# Designing a minibinder against a leucine-rich repeat protein

A tyrosine, with its aromatic ring and hydrogen-bonding hydroxyl, sits in a loop of our target, a leucine-rich repeat domain-containing protein from Bacillota. Our binder has 92 residues. Every structure and outcome here reflects a computer model's view of the interface, not an experiment.

Target sequence: MYEHGGLTELIIPANITAIGEKAFVDQHITNVTLPETLTTLGTYIFMGCPYLSRARVECATVPGFCFVSTPLRSLTLSHNVTKVCAHMINYTPIQEITYEGTLAEWAAVTKESNWDGNSSTAPGNMHKVICLDGYMQYDTETHEWTEVRE

Starting binder: QSVLEKFIDKLDKIADKLDFENPEHQRIFRAIARLIAELYENGEEGEDEIEDENGEIKTLRLTKEKAEKVLEDEEGSSPESQLKKILEILQQ

Predicted structure:
């Protein structure tokens, strides 16, 4: 764990392939990158980190409950992401995610129930997924994601 | 719809009405979310600890029976009151 100029970035070495559940619960980190080399991830790894505002995921899966109850406002998913798991961002202020692939590639990403923190009774805050060729927009009245191509 | 999914729906509804900049609300939802994650993973119960404002450690336990008890409570009260009542049930 490194601190630099008031930022506490968690550096995960490239030779690490696994992170267990609870590994960084309540840690005082501000930003993290989950590198492409991770193949085994526990749930709720960063749950409750009180200063974690920015995250990047380069591995295949965003695990369940990963960022729950953090002040997350920026989440970038690389094109390597193929699965987003249940409740990954619930109880965060995040309003949009950036996916570094196309809308077609995003459509192919597996999405578990309540991956986005939205429901018909509790729409949450995250209503946009920005892709390379447009964005997805959540409609709080119909409770559906729709494409907007650019 | 399962009892646990109904419990999560109720929590999501409460969370939409709360001030997420309030650190006490953040701590409570963080603790409850951990219980839910554990119950999803093992199918039996979730157990965790929460530290209150005075540094005292309280044990929380979520089971299907406690989730049912939470769902029996009246929804007409404030979100803060509903959350406090949920915590009381989880501490029993």
């Amino acid at each position: 764990m490194y601190e630099h100029g008031g930022l506490t970035e968690l550096i995960i070495p490239a030779n690490i392939t696994a992170i267990g559940e609870k590994a960084f619960v309540d840690q005082h980190i501000t930003n993290v990158t989950l590198p492409e080399t991770l193949t085994t991830l526990g749930t709720y790894i960063f749950m409750g980190c009180p200063y974690l505002s920015r995250a990047r995921v380069e591995c295949a899966t965003v695990p369940g409950f990963c960022f729950v109850s953090t002040p997350l406002r920026s989440l970038t998913l690389s094109h390597n992401v193929t699965k987003v798991c249940a409740h990954m961002i619930n109880y965060t202020p995040i309003q949009e995610i950036t996916y570094e692939g196309t809308l077609a590639e995003w459509a192919a990403v597996t999405k578990e129930s309540n991956w986005d923190g939205n429901s018909s009774t509790a729409p949450g805050n995250m209503h946009k997924v920005i892709c390379l060729d447009g964005y997805m927009q959540y409609d709080t009245e119909t409770h559906e994601w729709t494409e907007v191509r650019e | 719809q399962s009892v646990l999914e109904k419990f999560i729906d109720k929590l999501d509804k409460i969370a939409d009405k709360l001030d997420f900049e309030n650190p006490e609300h953040q701590r409570i939802f963080r603790a409850i979310a951990r219980l839910i994650a554990e119950l999803y993973e093992n199918g039996e119960e979730g157990e965790d600890e929460i530290e209150d404002e005075n540094g005292e450690i309280k044990t929380l336990r979520l089971t299907k029976e406690k989730a049912e008890k939470v769902l029996e409570d009246e929804e007409g009260s404030s979100p803060e009151s509903q959350l406090k009542k949920i915590l009381e049930i989880l501490q029993q």

Each mutant is built on, and compared with, the best design so far, called the reference. The first reference is the starting binder, which the model cannot place confidently on the target. Residues belong to the binder unless marked as the target's.

## F29→A

Problem: Would F29→A make the binder better?

Solution: Probably, yes. A credible pose appears, in which A29, on helix 2, rests against target Y91 and makes a backbone hydrogen bond with target S69. The phenylalanine ring may have obstructed this approach. This mutant becomes the reference.

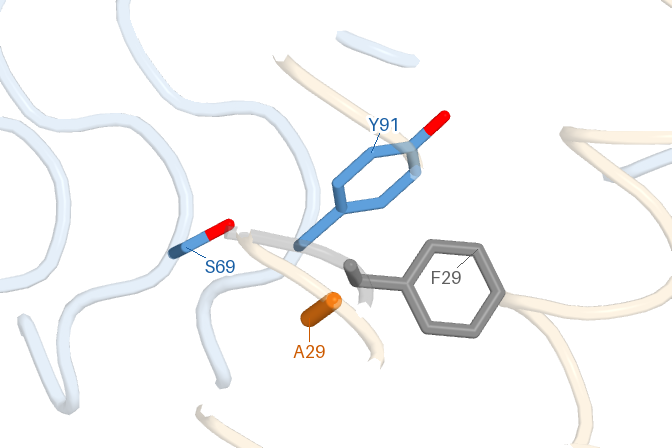
F29→A beside target S69 and Y91, with the old side chain gray, the new one orange and target residues blue. Dashes in these pictures mark polar contacts in a single prediction; the discussion ignores those that don't recur across predictions.

## D12→N + A15→S + F20→H + I36→V

Problem: Would this mutant bind more weakly than the reference, or more strongly?

Solution: Much more weakly, the model predicts, and no reliable pose remains. All four original residues meet target Y91: D12 by a hydrogen bond, the others by packing. Disturbing so much around one tyrosine may be the trouble.

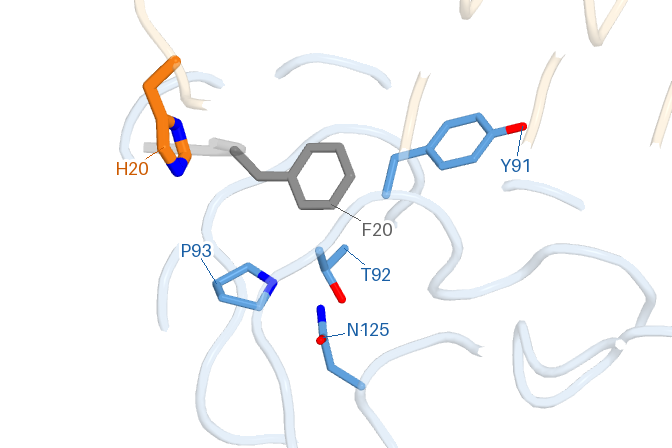
F20→H, overlaid on the reference pose, near target Y91, T92 and P93.

## F20→W + Q26→E + R34→K + I36→R

Problem: Should I prioritize making this mutant?

Solution: No; predicted binding falls sharply, and the pose becomes uncertain. In the reference, F20 and I36 lie against target Y91, Q26 touches target P50, and R34 sits near the like-charged target K22. Putting charged arginine in a hydrophobic spot is one plausible cause.

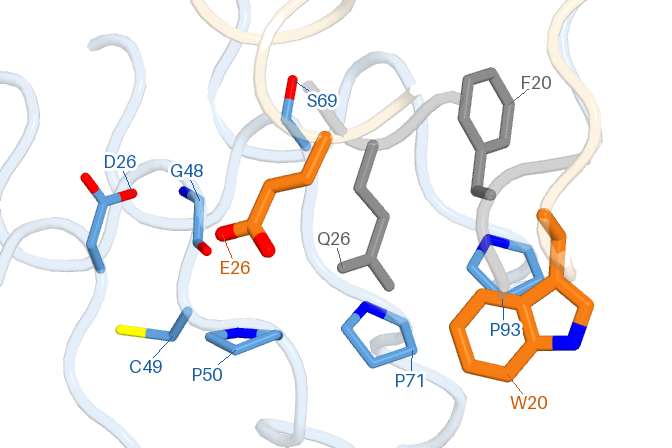
F20→W + Q26→E, overlaid on the reference pose, near target P50, S69, P71 and P93.

## E21→N + A29→F + I32→G + A37→P

Problem: Would these edits improve the binder?

Solution: Probably not; it looks far worse and has no convincing pose. The edits remove E21's salt bridge to target R73, restore the phenylalanine, and strip away I32's side chain beside target Y91. Proline, replacing A37 against target Y44 and F65, may also disrupt helix 2.

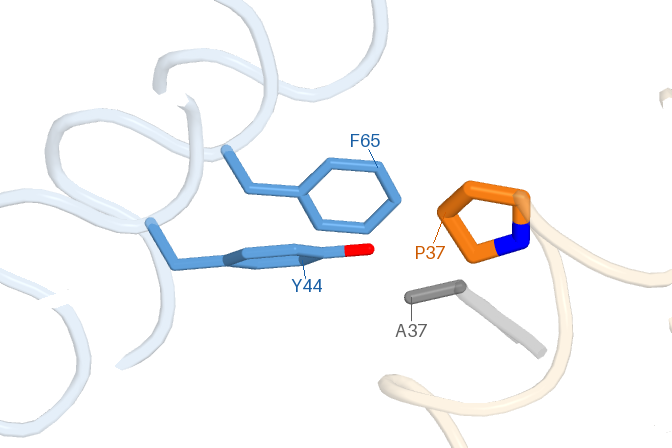
A37→P, overlaid on the reference pose, beside target Y44 and F65.

## D9→H + D12→L + F20→Q + Q26→M

Problem: Is this mutant likely to bind more weakly or more strongly?

Solution: Far more weakly, most likely; the model cannot settle on a pose. Leucine cannot keep D12's side-chain hydrogen bond to target Y91, and glutamine lacks F20's hydrophobic ring. The contacts of D9 with target T121 and Q26 with target P50 are also at stake.

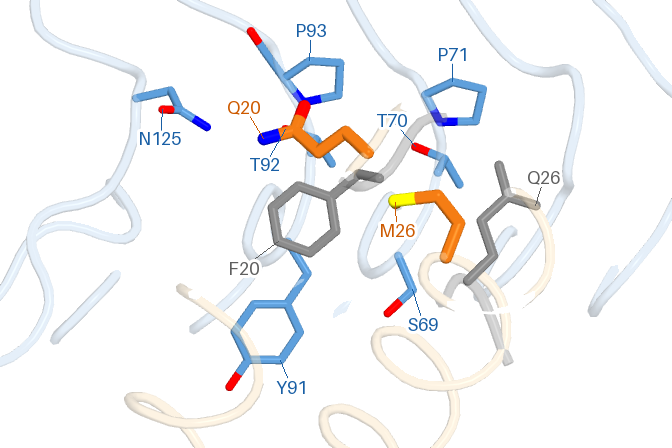
F20→Q + Q26→M, overlaid on the reference pose, near target S69, P71, Y91 and P93.

## D16→N

Problem: Does D16→N deserve priority?

Solution: Yes; predicted binding rises. D16, on helix 1, only grazes target A122 and P123, whereas N16 hydrogen-bonds to the backbone of target A122. An amide can donate a hydrogen bond where a carboxylate cannot, which may explain the gain. The edit is kept.

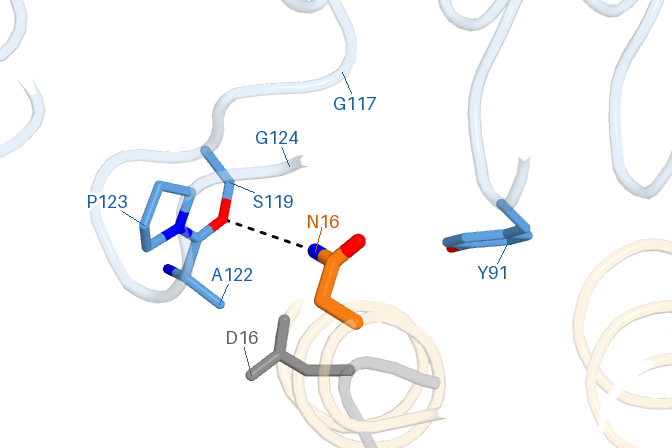
D16→N near target A122, P123 and G124.

## A15→S

Problem: Would A15→S help?

Solution: Probably not; it looks worse. Both side chains pack against target Y91. Elsewhere, D9 gains hydrogen bonds to target S119 and T121, but E21 loses its salt bridge to target R73. The local contacts do not explain the decline.

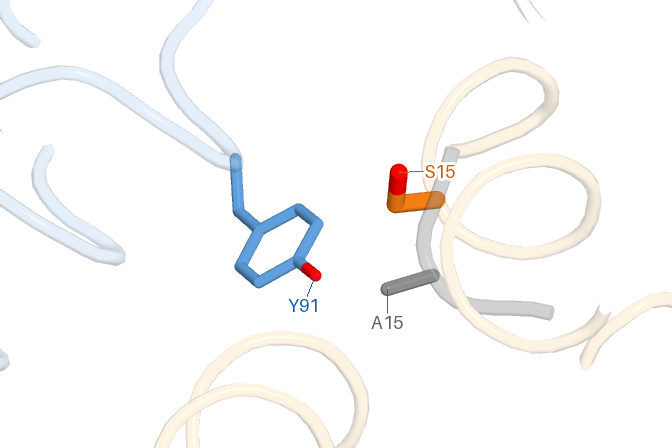
A15→S beside target Y91.

## K13→R + A15→S + R34→Y

Problem: Would this combination weaken binding or strengthen it?

Solution: Strengthen it, most likely. Y34 gives up R34's salt bridge to target D26 but still rests on target M47, while R13, like K13, merely brushes target T121 and A122. N16 gains a hydrogen bond to the backbone of target P123. Since A15→S alone hurts, the other edits presumably compensate. All three carry forward.

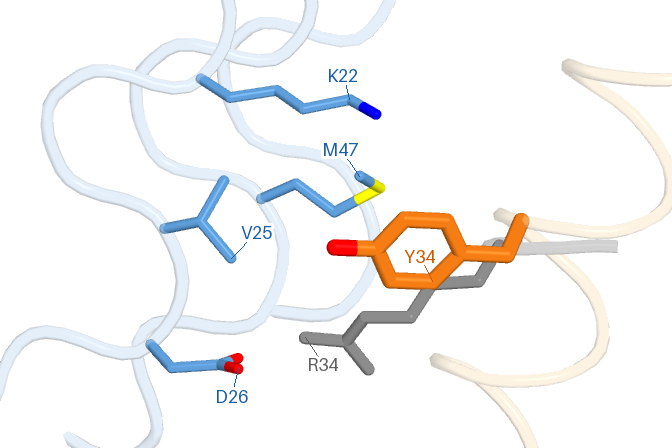
R34→Y among target K22, V25, D26 and M47.

## D12→Q + R13→F + I32→W

Problem: Should this mutant be near the front of the queue?

Solution: No; predicted binding drops steeply, leaving no dependable pose. Two edits enlarge side chains touching target Y91, and the longer glutamine may miss D12's hydrogen bond. R13 has little contact to lose. We cannot single out a cause.

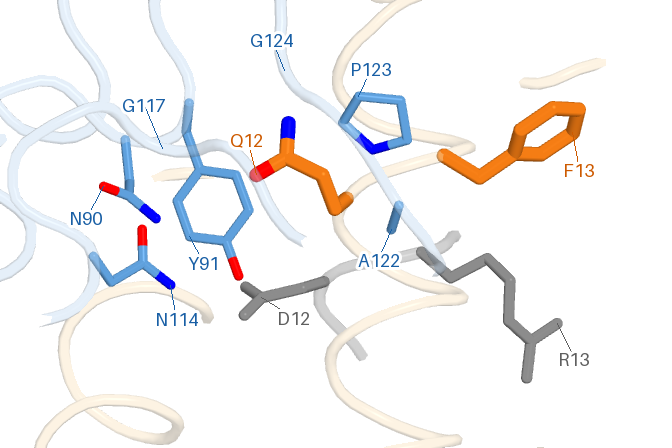
D12→Q + R13→F near target N90, Y91, A122 and P123.

## F20→I + A29→H + I32→L + Y34→V

Problem: Would this set make a better binder?

Solution: Probably not; it looks much worse, although a pose survives. I20 keeps F20's partners, target Y91, T92 and P93. H29 touches target Y91 but loses the backbone bond to target S69, L32 slips out of contact, and V34 scarcely reaches target M47. Helix 2 seems less well seated.

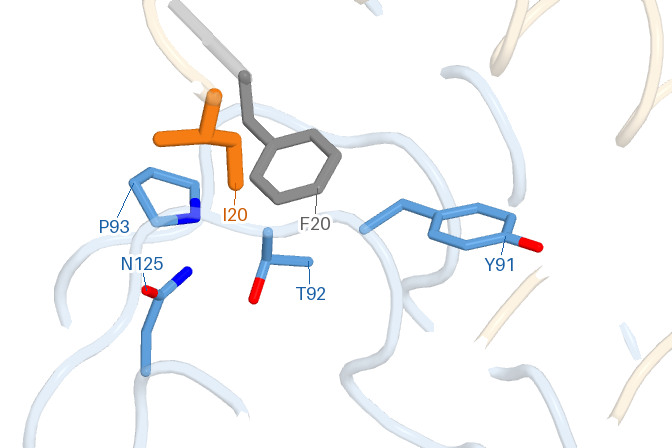
F20→I near target Y91, T92, P93 and N125.

## L11→T + A29→R + I32→W + L39→F

Problem: Would this mutant hold the target more loosely or more tightly?

Solution: Much more tightly, by the prediction. Where L11 hardly reaches target Y91, T11 packs against it and hydrogen-bonds to it. R29 and W32 also lie against that tyrosine, and R29 keeps the backbone bond to target S69, so position 29 need not be small. Position 39 stays out of contact.

D12's side-chain bond shifts from target Y91 to target N90, E5 and I8 engage target H87, and N16 loses its bonds to the target backbone. Fuller enclosure of the tyrosine may explain the gain. All four edits enter the reference.

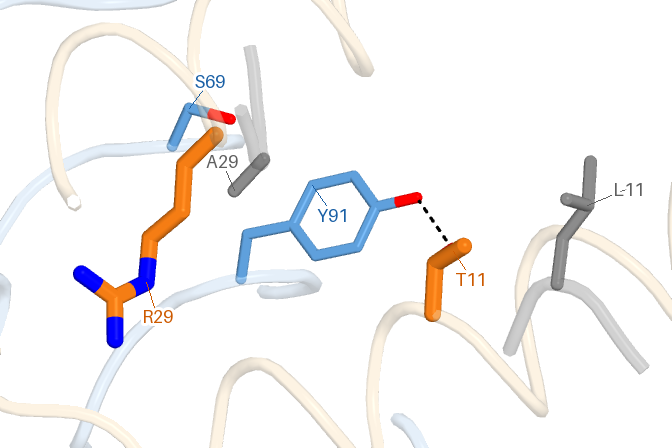
A29→R + L11→T beside target S69 and Y91.

## D12→N + R13→F + Y40→K + P79→A

Problem: Should I prioritize this combination?

Solution: Yes; modelled binding improves. N12 loses the hydrogen bond to target N90, keeps one to the backbone of target Y91 and adds one to that of target G117. F13 extends R13's packing from target A122 to P123, a nonpolar patch suited to a ring. K40 largely gives up Y40's contact with target F65, position 79 stays off the interface, and E21 regains its salt bridge to target R73.

D12→N and R13→F each appear in earlier losing mutants, so their company seems to matter. This is the new reference.

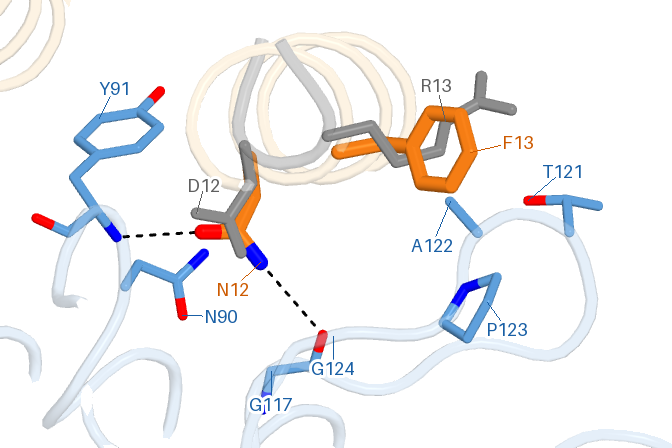
D12→N + R13→F near target Y91, G117, A122 and P123.

## I8→S + D9→E + F20→W + E41→S

Problem: Would these changes benefit the binder?

Solution: Probably not; it looks worse. Small, polar S8 loses I8's packing on target H87, E9 drops the hydrogen bond to target S119, and S41 forfeits a salt bridge to target K22. W20 keeps F20's partners. These losses may outweigh relieving the repulsion between binder E41 and target E21.

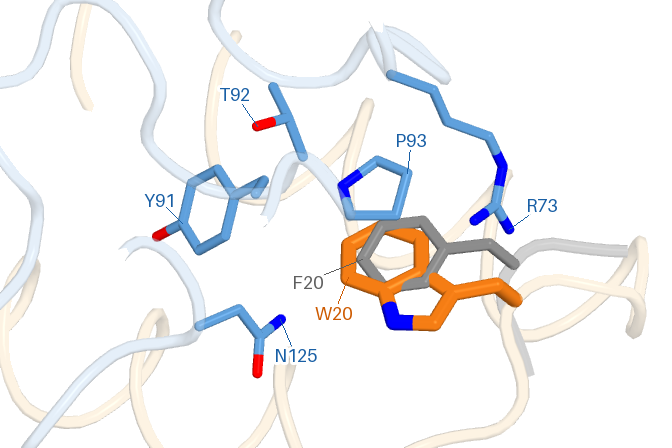
F20→W near target R73, Y91, T92 and P93.

## D9→V + T11→K + N12→T

Problem: Would this mutant be a weaker or a stronger binder?

Solution: Far weaker, most likely, with no trustworthy pose. In the reference, D9 hydrogen-bonds to target S119, T11 to target Y91, and N12 to the target backbone. Replacing all three probably dismantles this polar network on helix 1.

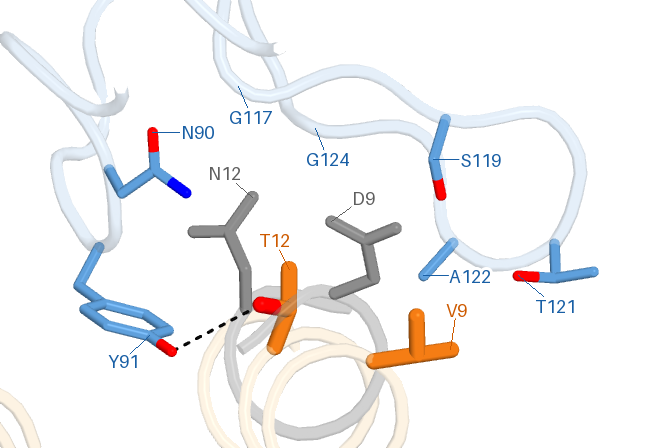
N12→T + D9→V near target N90, Y91, G117 and S119.

## R29→I + K40→E + A79→P

Problem: Is this mutant worth making ahead of the reference?

Solution: No; predicted binding falls. I29 touches target S69 and Y91 but lacks R29's backbone hydrogen bond, and E21's salt bridge to target R73 disappears. New bonds, including one from E40 to target Y44, apparently do not compensate. Position 79 remains out of contact.

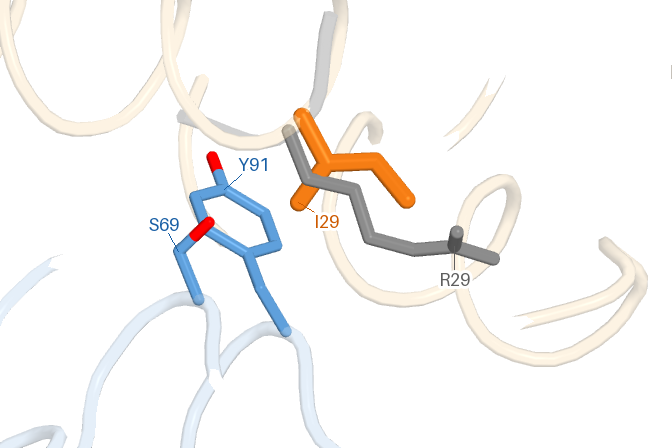
R29→I beside target S69 and Y91.

## N16→R + R30→A + A33→M + K40→N

Problem: Would this group of edits improve the design?

Solution: Probably not; it looks far worse, and the pose is in doubt. A33 fits among target M47, V68 and Y91, where methionine may be too large. Alanine cannot keep R30's salt bridge to target D26, and N16's hydrogen bond to target N125 is at risk. K40 contributes little contact.

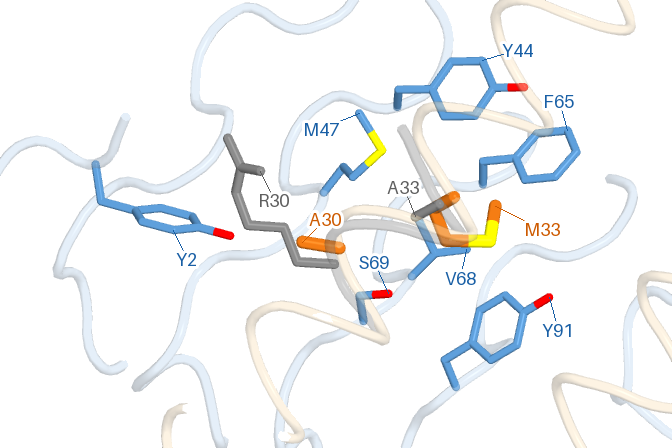
A33→M + R30→A, overlaid on the reference pose, near target M47, V68 and Y91.

## D9→N

Problem: Would D9→N weaken binding or strengthen it?

Solution: Probably neither; the predictions are roughly equal. N9 loses the hydrogen bond to target S119 and only skims target N114, S119 and A122, suggesting that this bond is dispensable. The reference keeps D9.

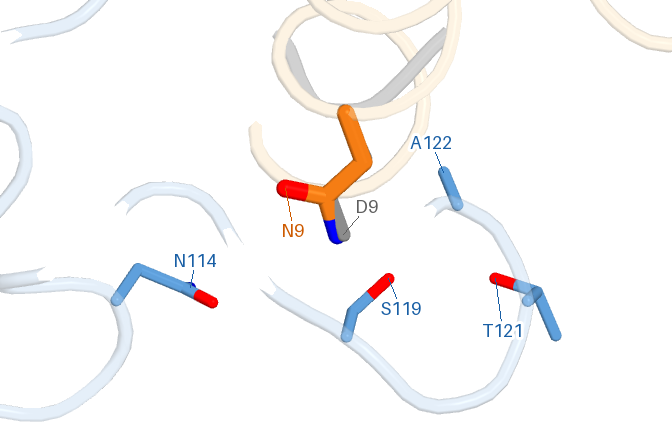
D9→N near target N114, S119, T121 and A122.

## What this target wants

The best design is the mutant that adds D12→N + R13→F + Y40→K + P79→A to the earlier accepted edits. It has a confidently modelled interface and is predicted to be far better than the start.

Final binder: QSVLEKFIDKTNFISNKLDFENPEHQRIRRAWAYLIAEFKENGEEGEDEIEDENGEIKTLRLTKEKAEKVLEDEEGSSAESQLKKILEILQQ

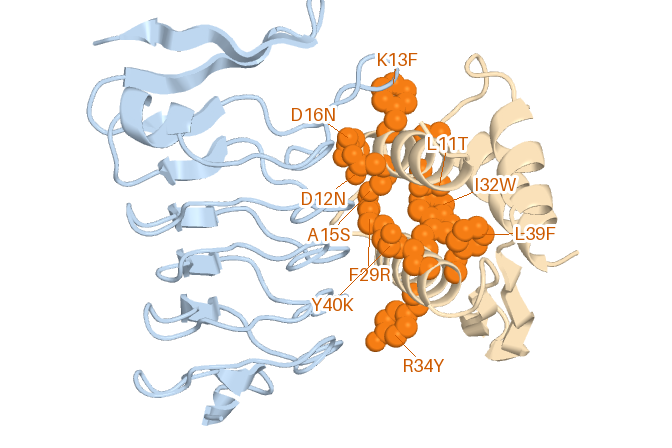
The final complex, with the target pale blue, the binder pale orange and side chains that differ from the start as orange spheres.

Above all, the predictions favor surrounding target Y91. Helix 1 supplies compact polar residues (T11, N12, S15), the following loop supplies aromatic F20, and helix 2 supplies R29's long chain, W32's ring, small A33 and hydrophobic I36.

Around this core, they favor amides at 12 and 16 for hydrogen bonds to the target's loops, and nonpolar surfaces where I8 meets target H87, F13 meets target P123, Y34 meets target M47 and A37 meets target Y44. At the rim, E21, R30 and E41 pair with the opposite charges of target R73, D26 and K22. Position 9 accepts aspartate or asparagine.

The predictions argue against phenylalanine at 29 and, less directly, against replacing F20, enlarging A33, charging position 36 or putting proline or glycine in helix 2. Most of these preferences come from combined edits, so they remain inferences about any single position.